The target is a bacterial protein containing a DUF3224 domain. Its binding site lies mostly on β-strands, where methionines and other nonpolar residues, together with Y59, form a hydrophobic surface that is accompanied by polar residues such as E17 and Q89.

Target sequence: MDQARGTFSVSMEPVEENEGEGATLGRMTLSKTFEGDLAGRSEGQMLTAMTPVQGSAAYVAIERFEGSLGGRSGGFALSHRGVMSAAGQDLVIGIVPDSGSGDLSGIKGTMDIEVSGGQHAYTLDYDLP

Starting 63-residue minibinder: DLIDWKKLNIPFQIIIYFRARELLYRYGEESIAEVADMFGFSPEQLKELFEEKESQGNTYKPR

Modelled complex:
């Protein structure tokens, strides 16, 4: 199991909103630029549910990275699931199985995100065959 | 009881940033108190969130 570290920036554009009792649903497109051990860009989509209760919401997202990892060229997809409420927060970001391409074929792993040095930082824990 | 946005997981901070910017674009900057209240923030907290997220590479662009 290896680690990749670096930073990323994000742009999102709202596409659709659907108000309803109990939740407002949203859809956004996203794009990211990754720097560091991952170098490249991703494109994806996000779906959200925002509730009338402050601090209670959920999102899912799918994004596809293309670029390099430690000098290996290729790509992979990530999936996200996040939930927050008064009970706490839960977040899982993982590589979509069998989504690796090029020199990244067979990649598996999970990602954590934090703020470090005033930037969004990622840590990808991964394995290559 | 105000929510400390800095304790939210990073993706939620980002989602709220983009959502709040969209709401202010739609309803005008004078709506900042109402928009902040939707997320459990003071107007000052929402402005702080905007500054921090924009400095961290998030860019809102109206449609």
């Amino acid at each position: 199991m290896d680690q990749a570290r670096g930073t990323f920036s994000v742009s999102m554009e709202p596409v659709e909103e659907n108000e309803g009792e109990g939740a407002t649903l949203g859809r956004m497109t996203l794009s990211k630029t990754f720097e560091g051990d991952l170098a490249g860009r991703s494109e994806g989509q996000m779906l959200t549910a925002m509730t009338p209760v402050q601090g209670s919401a959920a999102y899912v997202a799918i994004e596809r990275f293309e670029g390099s990892l430690g000098g290996r060229s290729g790509g992979f997809a990530l999936s996200h699931r996040g939930v927050m409420s008064a009970a706490g927060q839960d977040l899982v970001i993982g590589i979509v199985p069998d989504s690796g391409s090029g020199d990244l074929s067979g990649i598996k792993g999970t990602m954590d995100i934090e703020v470090s040095g005033g930037q969004h930082a990622y840590t990808l824990d991964y394995d290559l065959p | 009881d105000l929510i400390d946005w800095k304790k939210l997981n990073i993706p939620f901070q980002i989602i709220i940033y983009f959502r709040a910017r969209e709401l202010l674009y739609r309803y005008g900057e004078e709506s900042i108190a109402e928009v902040a209240d939707m997320f459990g923030f003071s107007p000052e907290q929402l402005k702080e969130l905007f500054e921090e997220k924009e400095s961290q590479g998030n860019t809102y662009k109206p449609r």

Helix 1 of the binder lays I10, P11, F12, I14, I15 and F18 against this surface, while its R19 and R26 form salt bridges with target E17. Each variant is compared with the parent, the best design up to that point, and mutations always refer to the binder. All structures, and all gains and losses described here, are computational estimates rather than measurements.

I3→S + F12→W alters a loop residue touching target Q54 and a ring seated among target A57, A58, Y59, G82, V83 and M84. The modelled interaction gets much weaker. S3 has no stable partner, W12 loses target G82, and the binder shifts. The indole may be too large for this pocket, although the loop mutation could also contribute.

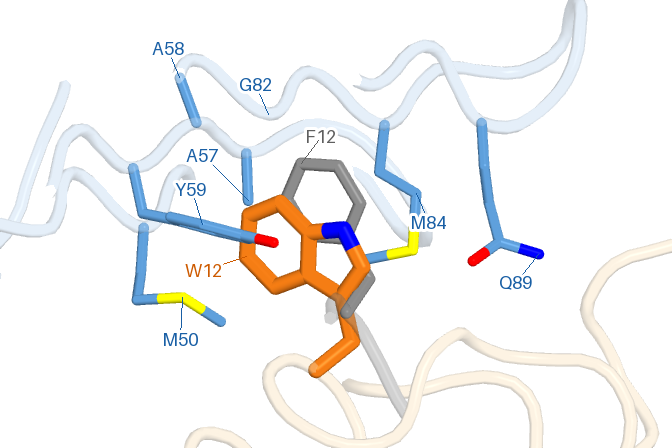
F12→W near target A57, Y59, G82 and M84, with the old side chain gray, the new one orange and target residues blue. The close-ups each come from a single predicted structure, whose polar contacts are dashed; only those that persist from model to model count as bonds in the text.

F12→Q + K53→F replaces the same ring, along with a helix 3 lysine that rests against target H120. The calculation strongly disfavors the pair. The binder can no longer be placed reliably, so its new contacts are unknown. A polar amide is plausibly a poor substitute for a phenyl ring in a hydrophobic pocket.

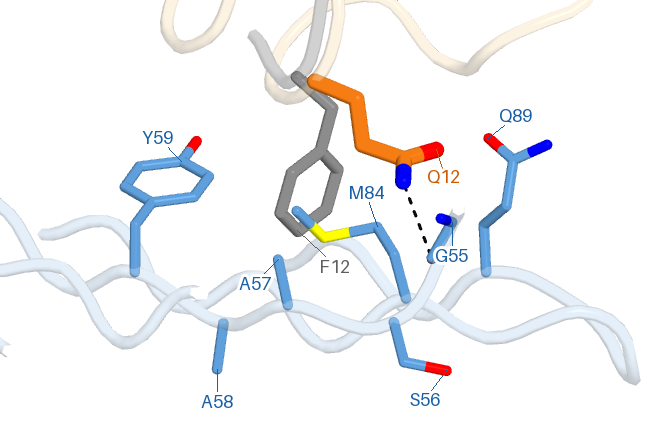
F12→Q beside target A57, A58, Y59 and M84.

F12→W + I14→A enlarges the pocket residue and shortens a helix 1 isoleucine that contacts target M12 and H120. This is predicted to be highly deleterious. W12 keeps the pocket contacts and reaches target Q89, but A14 retains only target M12 and the binder moves. Extra bulk at one position and lost packing at the other may both unsettle the helix.

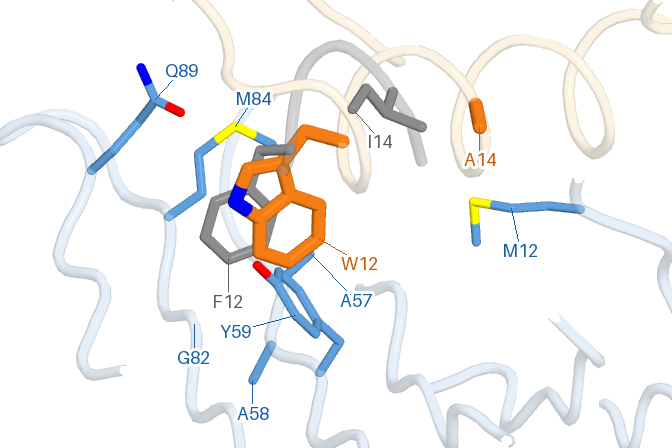
F12→W + I14→A with target M12, Y59, M84 and Q89.

In K53→D + R63→L, the original lysine touches target H120 and the terminal arginine hydrogen-bonds to the backbone of target P14. The modelled interaction weakens. D53 makes no lasting contact, while L63 lies against target P14, V15 and E17 without the hydrogen bond. The new packing apparently does not repay what is lost.

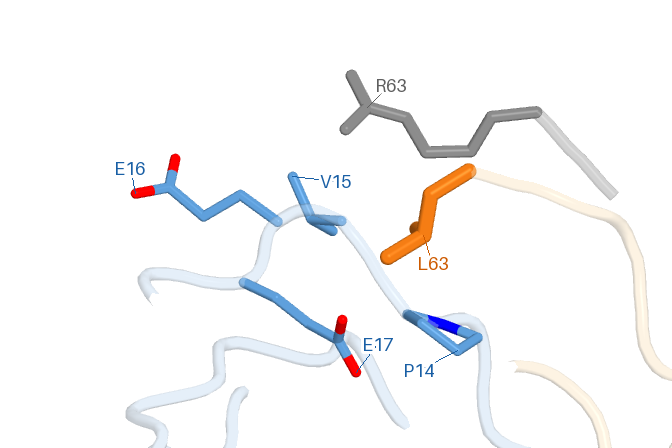
R63→L near target P14, V15 and E17, with the old binder laid onto the new pose.

F12→Q + K53→A again changes the ring beside target Y59 and the lysine beside target H120. Predicted binding falls sharply, and no dependable bound arrangement emerges. Because the result is alike with a large or a small residue at position 53, the shared glutamine is the likelier cause, though neither variant isolates it.

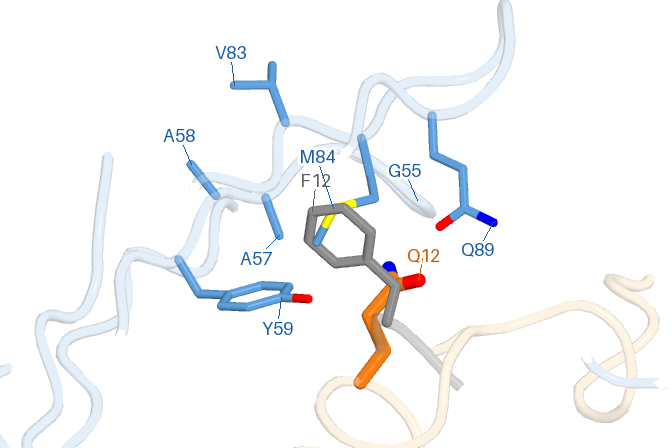
F12→Q among target A57, Y59, V83 and M84.

I14→R + I16→R changes two helix 1 isoleucines, one against target M12 and H120, the other only grazing target M84. The variant is strongly disfavored, and its position on the target becomes uncertain. Long, charged side chains probably fit poorly beside these methionines, where burial would cost them their hydration.

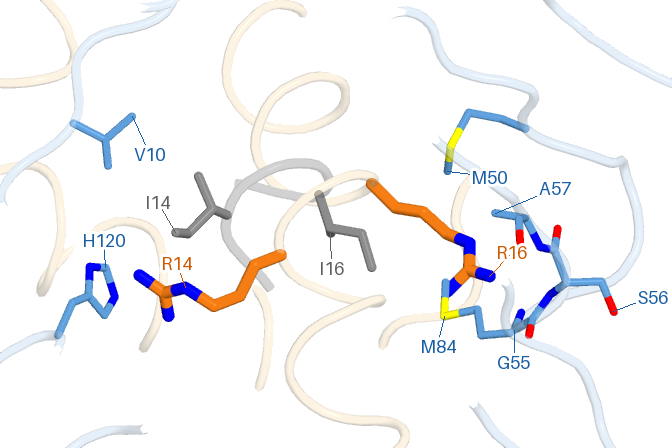
I14→R + I16→R near target V10, M50, M84 and H120, with the variant laid onto the parent's pose.

N9→Q + P11→R spans the entry to helix 1. Binder N9 touches target Q89 and L91, with a backbone hydrogen bond to the former, and P11 contacts target Y59 and L91. The combination is predicted to be deleterious. Q9 preserves its contacts, whereas R11 leaves target Y59 and lies along L91, I93 and I113. Binder F12 also loses target A57 and A58. An uncompensated charge among aliphatic side chains is a likely penalty.

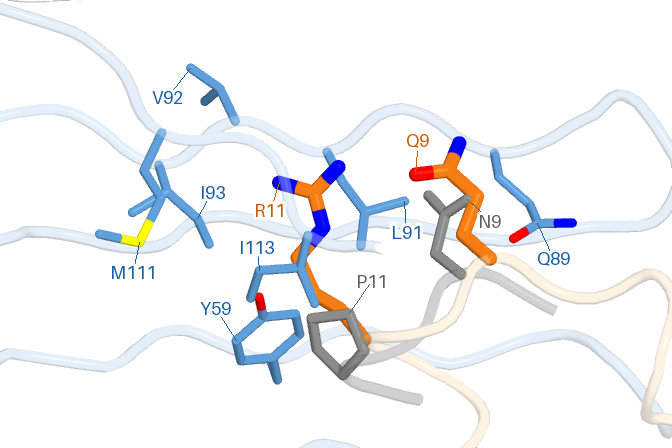
N9→Q + P11→R with target Y59, Q89, L91, I93 and I113.

I10→K + F18→L replaces an isoleucine against target I113, E114 and V115 and a ring over target V10, S11 and M12. The modelled interaction becomes far weaker. The binder repositions, with K10 touching target V10 and H120 and making a backbone hydrogen bond to the latter, and L18 meeting target P14 and M28. Binder N9 and P11 both lose target L91, suggesting that the start of the helix is dislodged.

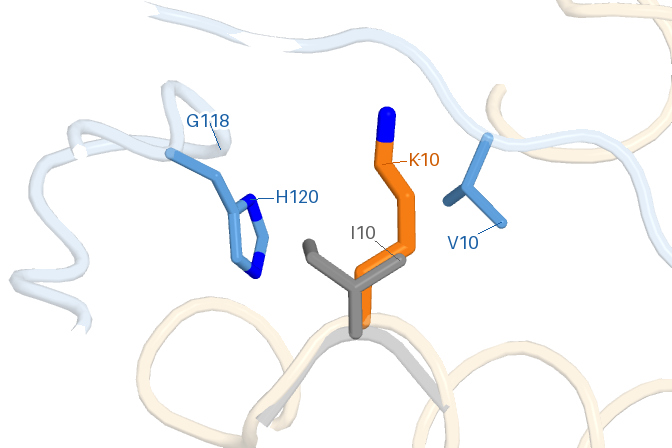
I10→K near target V10 and H120, with the old binder superimposed on the new pose.

I15→Q + R26→K affects a helix 1 residue nestled against target M46, T48 and Y59 and an arginine paired with target E17. The calculation disfavors this variant. In a shifted complex, Q15 touches only target T48 and M50, and K26 holds no salt bridge despite keeping the charge. Added polarity at 15 and shorter reach at 26 could each be responsible.

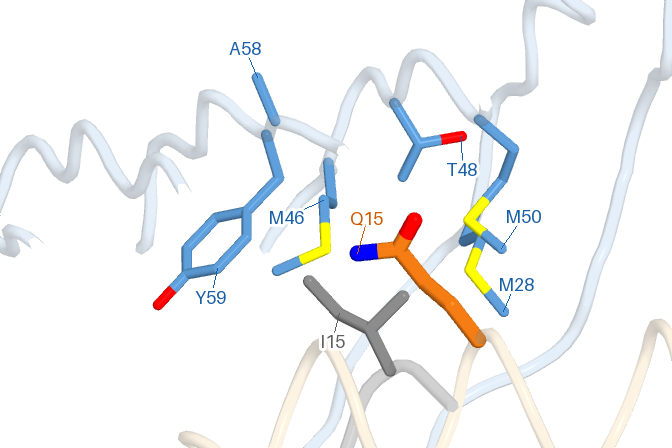
I15→Q beside target M46, T48, M50 and Y59.

P11→S + Q56→V exchanges the proline next to target Y59 and L91 and a helix 3 glutamine touching target V115, Q119 and H120. The modelled interaction gets stronger, and both mutations pass into the new parent. Binder S11 keeps target Y59, while V56 has no persistent contact. Binder N9 gains a hydrogen bond to target Y59, and I10 reaches target F8. Removing proline may let the start of the helix settle differently, but the two mutations' effects cannot be separated.

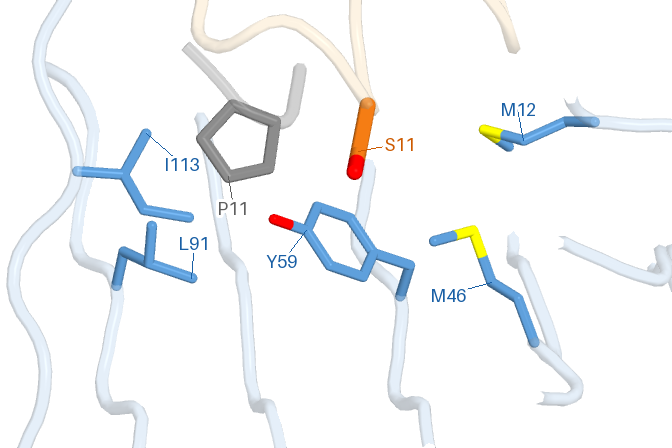
P11→S with target M46, Y59, L91 and I113.

I15→T + I16→L changes residues that, in this parent, contact target M46, T48, M50 and Y59, and target M84, respectively. The predicted effect is deleterious. T15 trades target M46 and Y59 for M28, L16 moves to target M50, and the hydrogen bond from binder N9 to target Y59 disappears. Threonine may be too small and polar to fill the isoleucine's place.

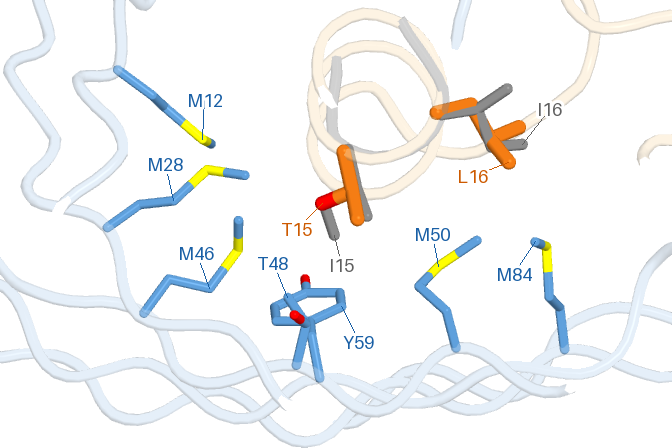
I15→T + I16→L among target M28, M46, T48, M50, Y59 and M84.

L8→V + F12→Q shortens a loop residue lying against target M84 and Q89 and replaces the ring in the target's Y59 pocket. Computed binding is much weaker. As in the other Q12 variants, no reliable placement is found, which reinforces the inference that this pocket needs a hydrophobic occupant.

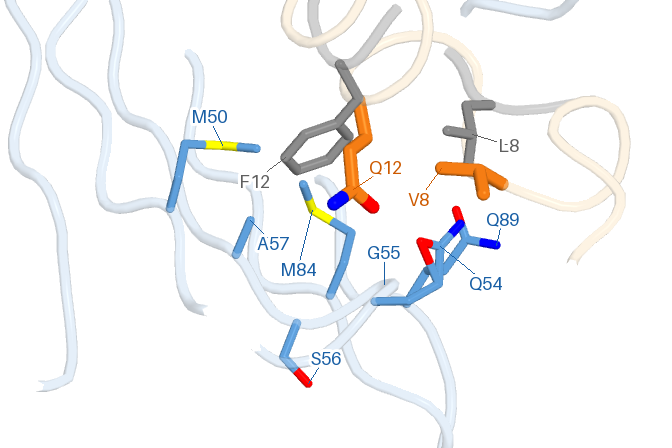
L8→V + F12→Q near target M50, A57, M84 and Q89.

K7→L + I16→L involves a loop lysine with a backbone hydrogen bond to target Q89 and the isoleucine against target M84. The calculation disfavors it heavily. Yet L7 keeps the backbone bond, and L16 touches both target M50 and M84. Binder N9 loses its hydrogen bond to target Y59, but the contacts do not readily explain so large a drop.

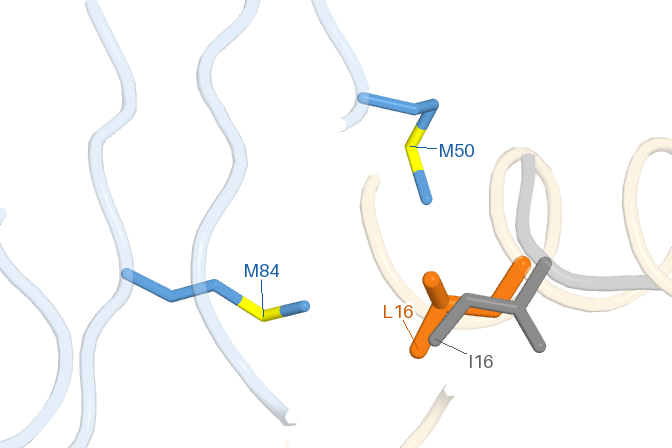
I16→L beside target M50 and M84.

F12→Y + I16→V adds a hydroxyl to the pocket ring and trims the side chain next to target M84. This is predicted to be strongly deleterious. Y12 hydrogen-bonds to the backbone of target G55 but leaves A58, Y59, G82 and V83, and V16 only brushes target M50. Binder K7 and L8 lose their hold on target Q89. The hydroxyl may draw the ring out of its pocket toward a polar partner.

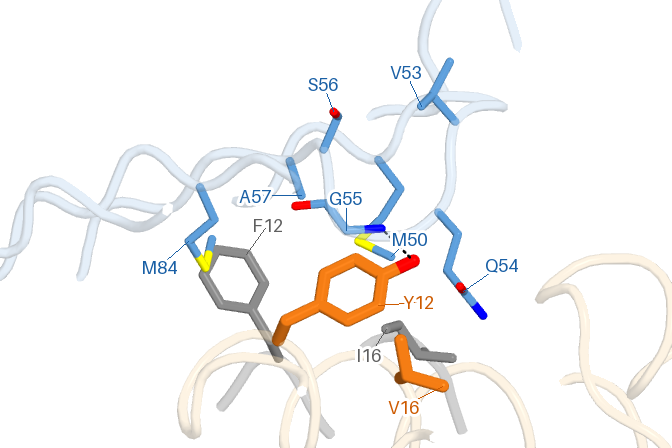
F12→Y + I16→V with target M50, G55, A57 and M84.

L8→M + S11→Y changes the loop leucine on target M84 and Q89 and the serine that touches only target Y59. The pair is predicted to be beneficial, and this variant becomes the parent. M8 retains target M84, while Y11 contacts target M46, Y59, H80 and I113 and hydrogen-bonds to target K32. The tyrosine probably fills space that serine leaves open while satisfying its own hydroxyl, although M8 may share the credit.

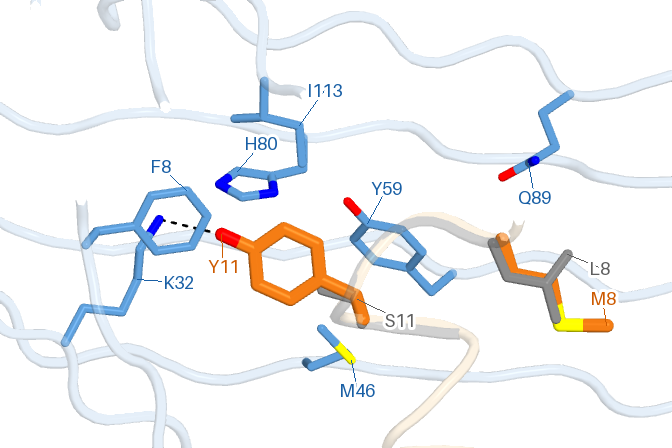
L8→M + S11→Y among target K32, M46, Y59, H80, Q89 and I113.

F12→R + I16→L replaces the pocket ring and an isoleucine now in marginal contact with target M50 and M84. The modelled interaction weakens greatly. R12 keeps only target M84, L16 has no consistent partner, and the backbone hydrogen bonds from binder K7 and N9 to target Q89 vanish. The pocket seems unable to accommodate a charged group.

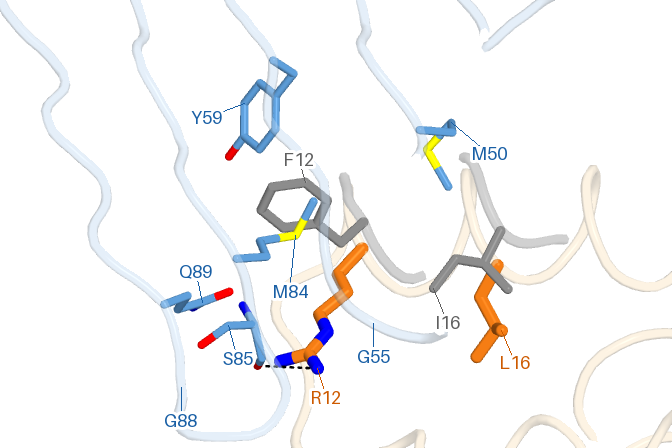
F12→R + I16→L near target M50, Y59, M84 and Q89.

F12→W + I16→L alters the same two residues, one in the target's Y59 pocket and one skimming target M50 and M84. The calculation disfavors the change. W12 keeps most pocket contacts but loses target G82, L16 only grazes target M50, and the loop's backbone bonds to target Q89 are again lost. A larger ring may preserve hydrophobic contact at the cost of displacing the neighboring loop.

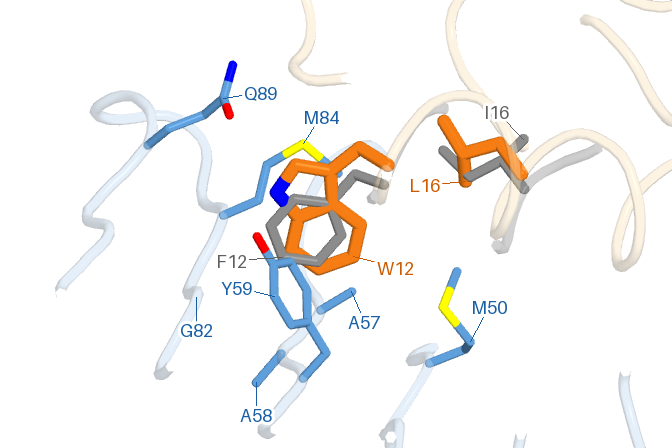
F12→W + I16→L with target M50, Y59, G82, M84 and Q89.

The best design overall carries L8→M + P11→Y + Q56→V, with position 11 having passed through serine. The calculation favors it far above the starting design, and its interface is predicted with confidence.

Final sequence: DLIDWKKMNIYFQIIIYFRARELLYRYGEESIAEVADMFGFSPEQLKELFEEKESVGNTYKPR

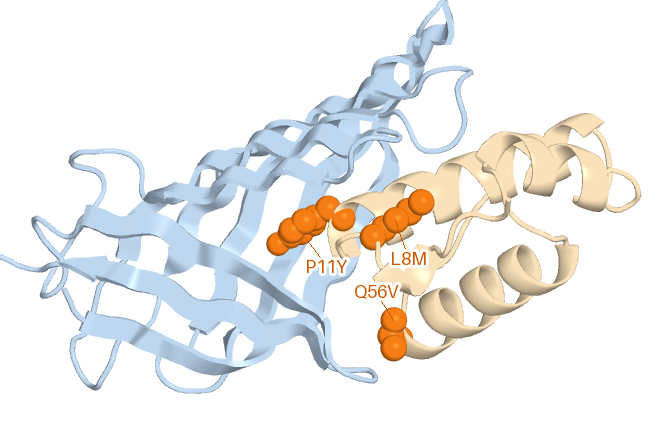
The whole final complex, with the target pale blue, the binder pale orange and side chains that differ from the start as orange spheres.

Against this target, the predictions favor a hydrophobic helix face anchored by phenylalanine at binder position 12, among target A57, Y59, G82 and M84. Tyrosine suits position 11, where it combines packing with a hydrogen bond to target K32. Isoleucines at 10, 14 and 15 and phenylalanine at 18 complete the face. Around it, the favored design has arginines at 19 and 26 pairing with target E17 and E19, a nonpolar residue at 8 against target M84, and backbone hydrogen bonds from positions 7 and 9 to target Q89.

The predictions argue against tryptophan, tyrosine, glutamine or arginine at 12, positive charge at 10, 11 or 14, and polar residues at 15. Every variant that replaces binder I16 or K53 is also disfavored, despite their limited contacts. Because all mutations come in pairs, these single-position preferences are inferences, best supported at position 12.